Designing a nanobody for a charged patch on L-fuculose phosphate aldolase

How does a binder grip a surface where acids and bases sit side by side? This site on L-fuculose phosphate aldolase from Methanocaldococcus jannaschii mixes lysines, an arginine and acidic residues with a few nonpolar side chains, spread over helices and a loop. A charge that suits one neighbor can repel the next, and any polar group that gets buried needs a partner to replace the water it loses.

The target sequence is: MDKKQFIKICRKLYDRKYVVGSGGNVSVKEGDKIYLTPTGSILGFLKEDDIAEMDLDGNVIKGKPTSEKNLHLMIYRKRNDINAIIHTHSLISTFLSTINKEIELLTPEGKIFLKKIGYVDYYEAGSLKLAEETAKRDEDVIILKNHGVVCLGKDLIDAYIKVEVLEEQAKLTLLNLLVKK

The starting nanobody is: EVQLVESGGGLVQPGGSLRLSCAASGFSFQFWYMSWVRQAPGKGLEWIGVISPSEETDYNPSLKSLVTISRDNSKNTLYLQMNSLRAEDTATYYCARALYYDPSIRRPRIDIWGQGTTVTVSS

Here is the predicted structure of the unmutated complex.
């Protein structure tokens, strides 16, 4: 697993303000091992040695994984095509969910990279119910109502692209609402 | 060393009730979907139901009124309560661990099976 890339993506998410404070979490699956951001971490401050590890059985191998570890785990158990998961609190995407406005795919990049957006009702952060309901979705991009978003990728770069493209579509959707005739 | 060991089978009269237990070891039981499956003599496998880590259940519609699945995460134990038993409920009952459950097709993706416990419903 490329730990330098992992840390670089976490810093990018923080610097671009997709996460605030200790919000957000990232994981990468390689073989039967899952590498995750630790609980309570600030993504922009992570070092390679801070990366937690667990197996597909849910046994913690190293560190203290994110409080959303079960969300990541349940998705990986279902989706053999997914090797990276990024959870963010992307501001506009989250805002639109609080007013029950679905994000529109307004550009070719939205249609190409996101395809279809899934939606999950509000459940308590870190709960098994949130993990179970999120893992029931088949989409690669999932809005957690009143909470944030989850982007799935075949690798970490693929997942990251979806984070960027999703928030851009959310901004365009909001602008469209403001100027629509 | 993942192990699932069923117990509580035996002879029961028609109309009776029985509670089966499944002791789980070698994995973090509380974070796994668990399921019960049965096989009557000379028949194929029949799925009974599933229970999620958060204890949400789903059942084979033909058996829903007769069974209740529960779990005790502090004891790493899965349970099957069966009521109003009939002769056709005579079967070997298997505890199973599932990777996930697809509610749209009512099918758990089972990866580990127990050895089974036999229930005989007879006068």
């Amino acid at each position: 697993m490329d730990k330098k890339q992992f840390i670089k993506i976490c810093r990018k998410l923080y610097d671009r303000k997709y996460v605030v404070g200790s919000g957000g979490n990232v994981s990468v699956k390689e073989g039967d091992k899952i590498y995750l951001t630790p609980t309570g971490s600030i993504l922009g401050f992570l070092k390679e040695d801070d990366i937690a590890e667990m197996d597909l059985d849910g046994n913690v191998i190293k560190g203290k994984p994110t409080s959303e570890k079960n969300l990541h785990l349940m998705i990986y158990r279902k989706r053999n095509d997914i090797n990276a998961i990024i959870h963010t609190h992307s501001l506009i995407s989250t805002f639109l969910s609080t007013i029950n406005k679905e994000i529109e795919l307004l550009t070719p990049e939205g249609k190409i990279f996101l395809k279809k957006i899934g939606y999950v009702d509000y459940y308590e952060a870190g709960s098994l119910k949130l993990a179970e309901e999120t893992a029931k979705r088949d989409e690669d991009v999932i809005i957690l109502k009143n909470h944030g978003v989850v982007c799935l990728g075949k690798d970490l770069i693929d997942a990251y692209i979806k984070v960027e493209v999703l928030e851009e579509q959310a901004k365009l959707t909001l602008l469209n609402l403001l100027v629509k005739k | 060393e993942v192990q699932l060991v069923e117990s509580g089978g035996g002879l029961v009269q028609p109309g009776g009730s029985l509670r089966l237990s499944c002791a789980a070891s070698g994995f973090s039981f509380q974070f796994w979907y668990m399921s019960w499956v049965r096989q009557a003599p000379g028949k194929g496998l029949e799925w009974i139901g599933v229970i999620s880590p958060s204890e949400e259940t789903d059942y084979n519609p033909s058996l829903k009124s007769l069974v209740t699945i529960s779990r005790d995460n502090s004891k790493n134990t899965l349970y099957l309560q069966m009521n109003s038993l009939r002769a056709e409920d005579t079967a070997t009952y298997y505890c199973a661990r599932a990777l996930y459950y697809d509610p749209s097709i009512r099918r758990p993706r089972i990866d580990i099976w127990g050895q089974g416990t036999t229930v005989t419903v007879s006068s």

All structures and binding outcomes here come from computation, and none has been measured.

At the start, the binder's CDR1 loop touches target D57, N59, N70, R77 and L128. CDR2 gathers around target E132, while CDR3 reaches target D57 and K78. Each variant is built from, and compared with, the parent sequence, meaning the best design so far.

What does W32F+E56D do? The variant ranks about the same and is not kept. Binder F32 still rests against target D57 and R77, but lacks tryptophan's ring NH and loses the hydrogen bond to the D57 backbone. The shorter binder D56 keeps the salt bridge to target K129, loses the one to K136, and moves clear of the like charge on E133. Gains and losses may cancel.

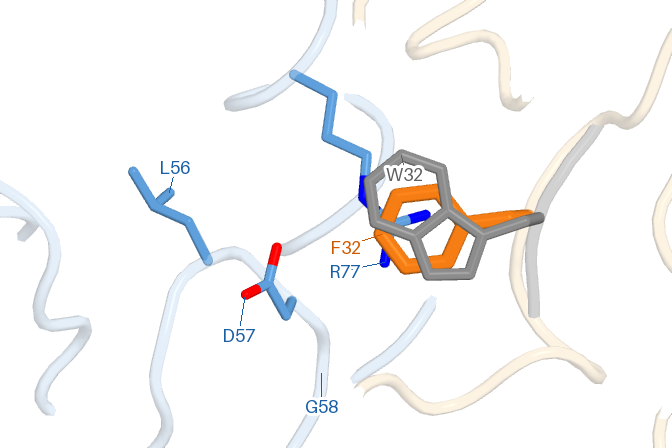
W32F beside target D57 and R77, with the old side chain in gray, the new one in orange and target residues in blue. In every panel, a dashed line is a polar contact in that particular model; only those that persist from model to model count as bonds in the text.

How does Y100G in CDR3 fare? Predicted binding is weaker, so Y100 stays. The tyrosine lies against target K78, whereas glycine makes no lasting contact, and binder W32 also loses its hold on target D57. An aromatic ring can cover the nonpolar stem of a lysine, which is probably part of its value here.

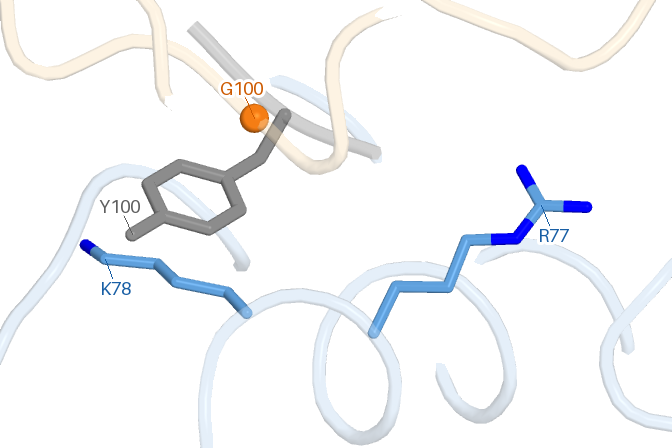
Y100G, shown with target R77 and K78.

What about P53H in CDR2? This variant is expected to be a far weaker binder and is dropped. Proline nestles against target M74, L128 and E132. With histidine, no reliable bound arrangement emerges, so there are no new contacts to inspect. A larger, polar ring may simply not fit.

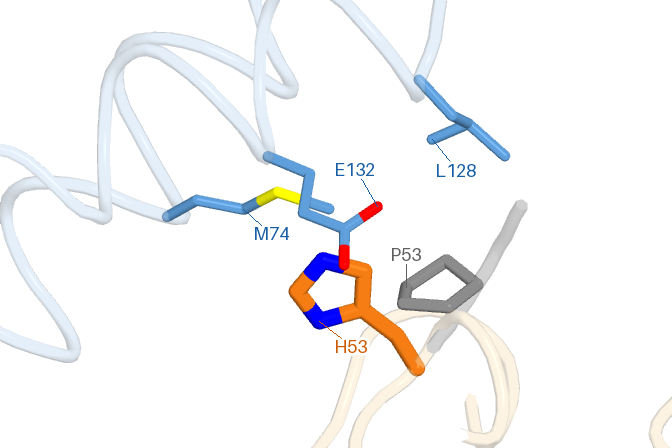
P53H, shown with target M74, L128 and E132.

What follows from E56Y? It underperforms in silico, and the parent sequence stands. Binder E56 forms salt bridges with target K129 and K136, despite the nearby acids E132 and E133, while tyrosine only grazes this surface. No other binder acid pairs with those lysines in this parent sequence, which may explain the cost.

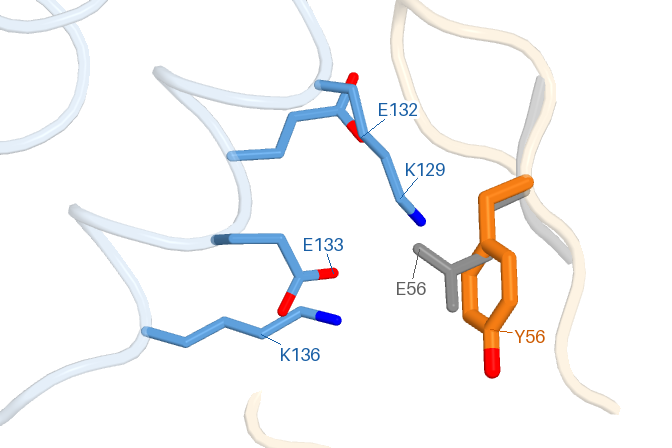
E56Y, shown with target K129, E132, E133 and K136.

How does the interface respond to P103E in CDR3? The modelled interaction gets stronger, and the variant becomes the parent sequence. Proline hardly reaches target K136, but glutamate forms a salt bridge with it. Binder E56 gives up that lysine and keeps target K129. Giving each lysine its own acid plausibly helps in this setting.

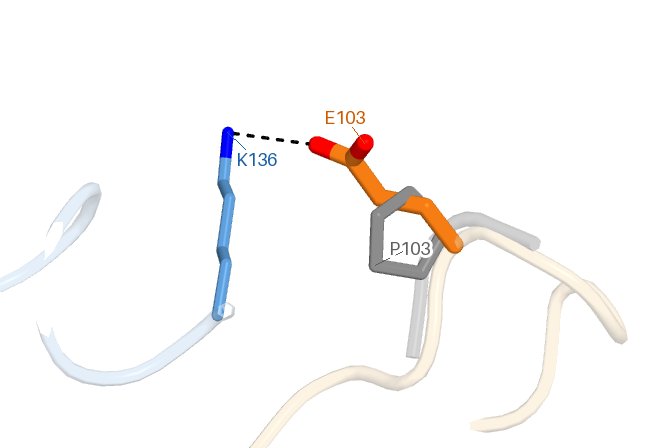
P103E, shown with target K136.

Where does P53L+R97N land? It ranks far worse and is set aside. Binder L53 still touches target M74 and L128, but trades packing against E132 for a backbone hydrogen bond. In CDR3, N97 loses the salt bridge that arginine makes with target D57, and binder W32 lets go of D57 too. Either substitution, or both, could be responsible.

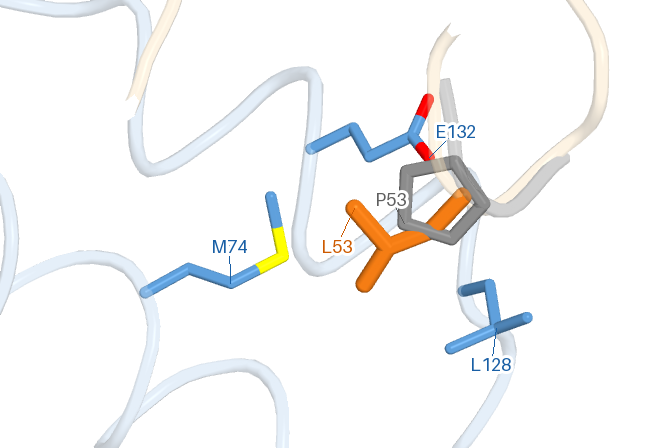
P53L, shown with target M74, L128 and E132.

Does Q30S in CDR1 change anything? Predicted binding is essentially unchanged, and the parent sequence is retained. Glutamine and serine both merely brush target L128, so this side chain seems to contribute little.

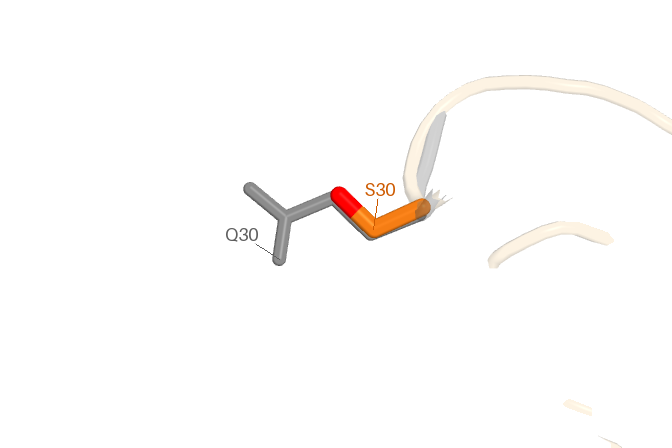
Q30S, with no target residue near enough to be drawn.

And the combination Q30S+F31T? It outperforms the parent sequence in silico, and both substitutions carry forward. Binder S30 remains at the fringe. T31 gives up phenylalanine's packing against target N70 and L128, but keeps the backbone hydrogen bond to target R77 and adds one from its hydroxyl. Since Q30S alone is neutral, F31T is the likely source of the gain, perhaps because a small polar group suits the arginine.

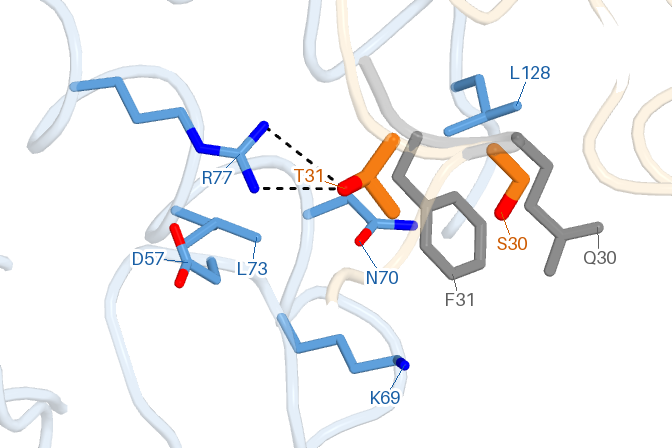
Q30S+F31T, shown with target residues including N70, R77 and L128.

What happens with S54R in CDR2? The modelled interaction gets far weaker, so serine stays. Binder S54 hydrogen bonds to target E132 through both backbone and side chain. Arginine keeps the backbone bond and lies along target L128, K129 and E132, but brings its positive charge close to K129. Binder S52 also loses its bond to E132. Repulsion and broken hydrogen bonds seem to outweigh the added packing.

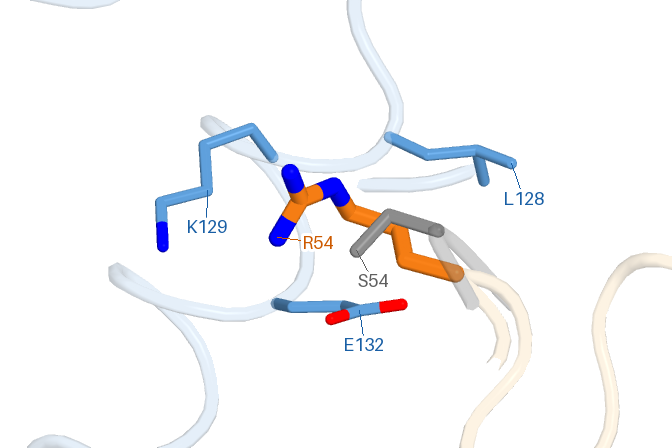
S54R, shown with target L128, K129 and E132.

What is the effect of G26W in CDR1? The variant ranks level with the parent sequence and is not adopted. Tryptophan, like glycine, only skims target N59, so the extra bulk apparently finds nothing to hold.

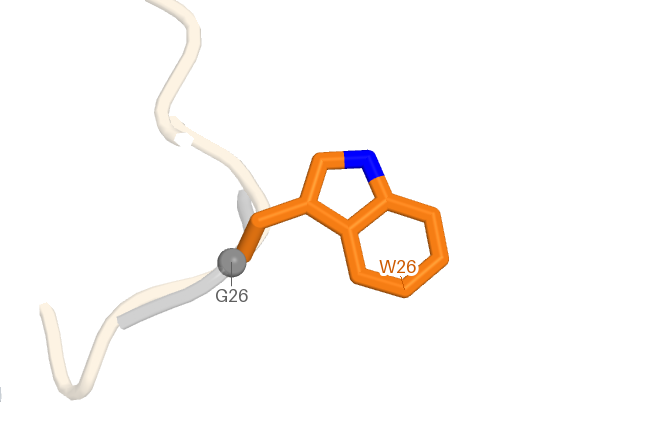
G26W, with no target residue close enough to appear.

How does S28A in CDR1 compare? It ranks slightly better and joins the parent sequence. Serine and alanine both make a backbone-to-backbone hydrogen bond with target D57 and sit against G58. The hydroxyl appears dispensable, though the unchanged contacts do not explain the small gain.

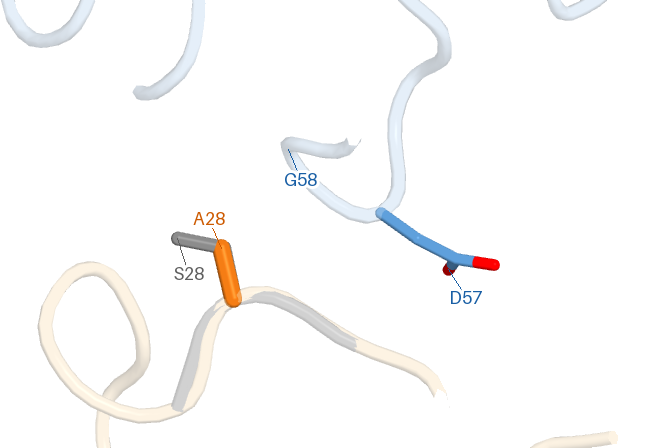
S28A, shown with target D57 and G58.

What does P53S bring? Predicted binding is weaker, and proline is retained. Serine adds hydrogen bonds to target E132 and still touches L128, but loses the packing against M74 and E132. Taken with the histidine and leucine variants, this suggests that the spot prefers proline's compact nonpolar ring, and perhaps its stiffening of the loop.

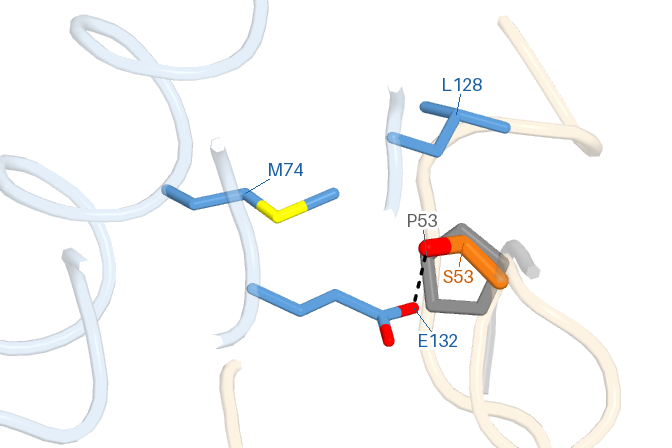
P53S, shown with target M74, L128 and E132.

How does T31N perform? It is on a par with the parent sequence in silico, so T31 remains. Asparagine preserves the backbone and side-chain hydrogen bonds to target R77, and also packs against and hydrogen bonds to target N70. The shared bonding to R77 may be what counts.

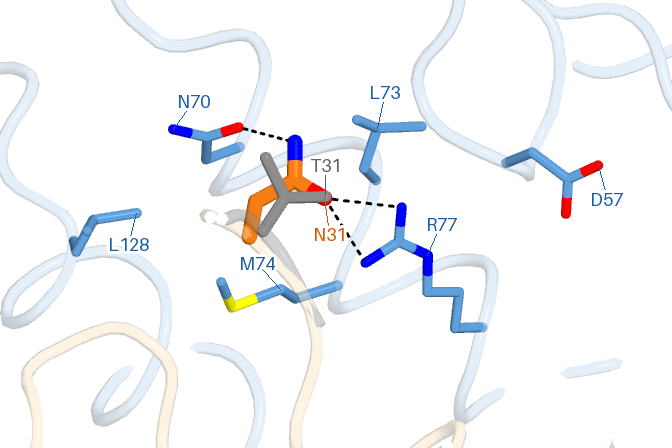
T31N, shown with target residues including N70 and R77.

What comes of E56D+E103P? The modelled interaction stays about the same, and neither substitution is kept. Binder D56 holds the salt bridge to target K129 and sits clear of E133, while P103 loses the bridge to target K136. Less repulsion might offset that loss, but this variant cannot separate the effects.

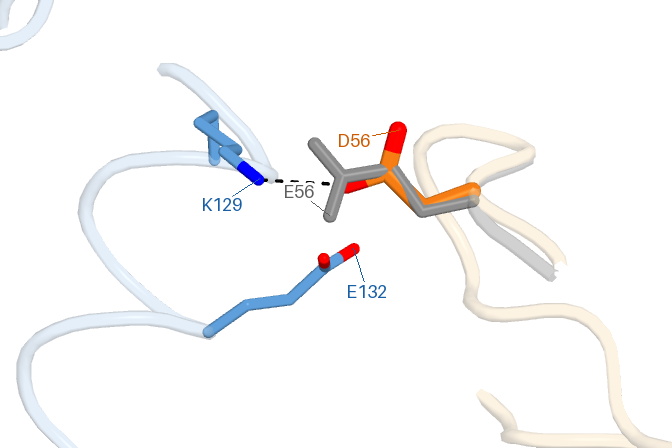
E56D, shown with target K129 and E132.

What does W32F do on its own? This variant is expected to be a slightly stronger binder, and it becomes the parent sequence. Phenylalanine keeps the packing against target D57 and R77 without the hydrogen bond to the D57 backbone. The ring therefore seems to matter more than that bond, though the contacts leave the gain unexplained. The earlier neutral result came with E56D and a different parent sequence.

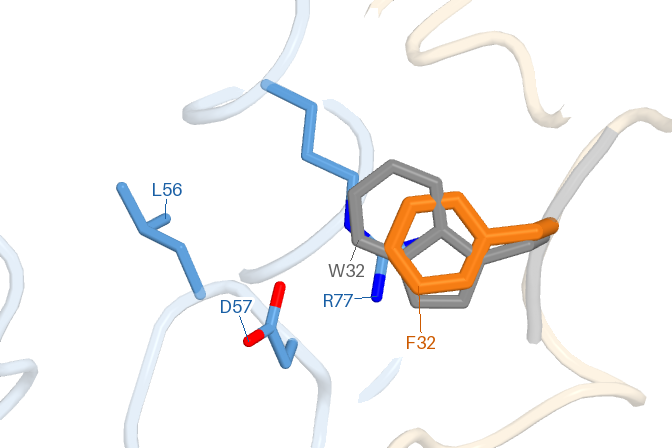
W32F, shown with target L56, D57 and R77.

How does E56Y fare in the current parent sequence? It ranks about the same, and E56 stays. Tyrosine makes no stable contact, so the salt bridge to target K129 disappears along with the repulsion from E132 and E133. The same substitution ranked worse earlier. Binder E103 now pairs with target K136, which may make E56 less important, although other positions have changed too.

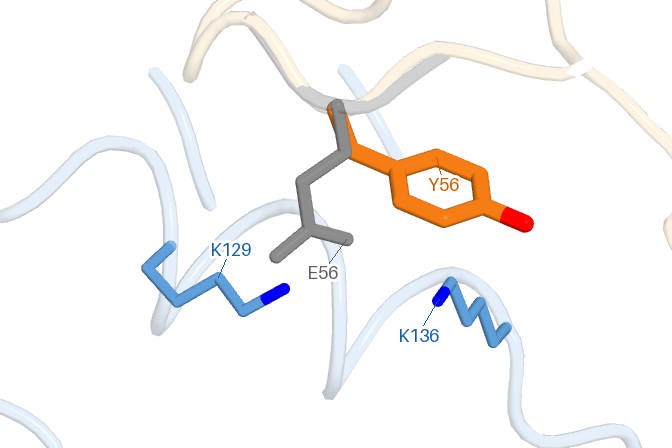
E56Y, shown with target K129 and K136.

What about F27K in CDR1? It underperforms in silico and is not carried forward. Phenylalanine rests against target D57. Lysine could in principle pair with that acid, yet it only brushes target N59, and binder A28 loses its backbone hydrogen bond to D57. The ring probably helps hold this stretch of CDR1 in place.

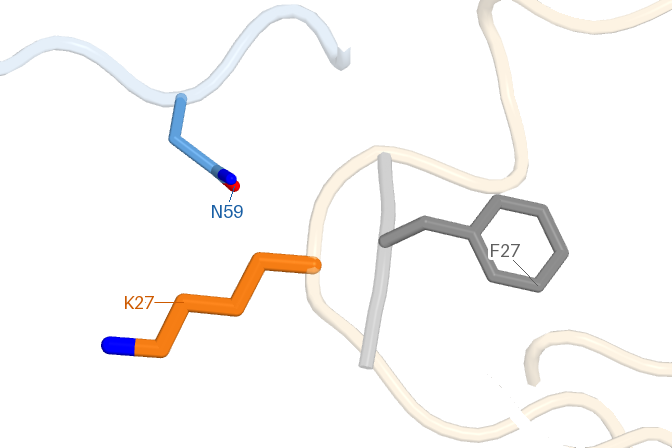
F27K, shown with target N59 and with the old binder laid onto the new pose.

The best design overall carries S28A+Q30S+F31T+W32F+P103E. It ranks far better than the start, and its interface is predicted with confidence.

Its sequence is: EVQLVESGGGLVQPGGSLRLSCAASGFAFSTFYMSWVRQAPGKGLEWIGVISPSEETDYNPSLKSLVTISRDNSKNTLYLQMNSLRAEDTATYYCARALYYDESIRRPRIDIWGQGTTVTVSS

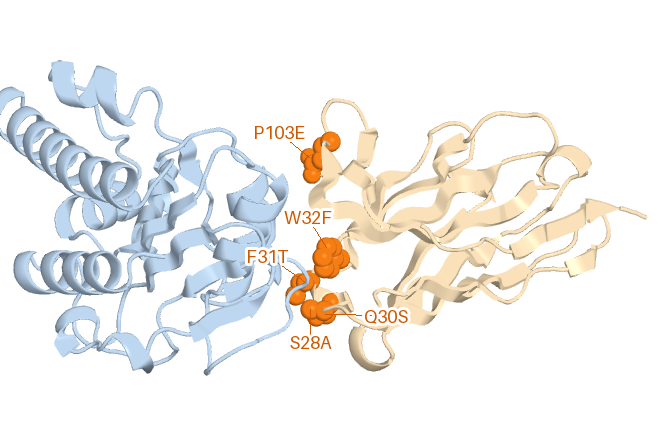
The whole final complex, with the target in pale blue, the binder in pale orange and side chains that differ from the start as orange spheres.

Around target D57 and R77, the predictions favor a CDR1 with phenylalanine at 27 and, narrowly, at 32, a small residue at 28 that bonds through its backbone, and threonine or asparagine at 31. In CDR2 they favor proline at 53 against target M74 and L128, flanked by serines at 52 and 54 that hydrogen bond to target E132. In CDR3 they favor a ring at 100 over target K78. Binder R97 pairs with target D57 and seems worth keeping, though it is never changed alone.

Target K129 and K136 appear to want an acidic partner at binder position 56 or 103, with some freedom over which, while binder positions 26 and 30 tolerate the substitutions tried. The predictions argue against replacing binder P53, stripping the side chain from 100, or putting arginine at 54 or lysine at 27. On a surface this mixed, a nearby acid is not reason enough to add a positive charge.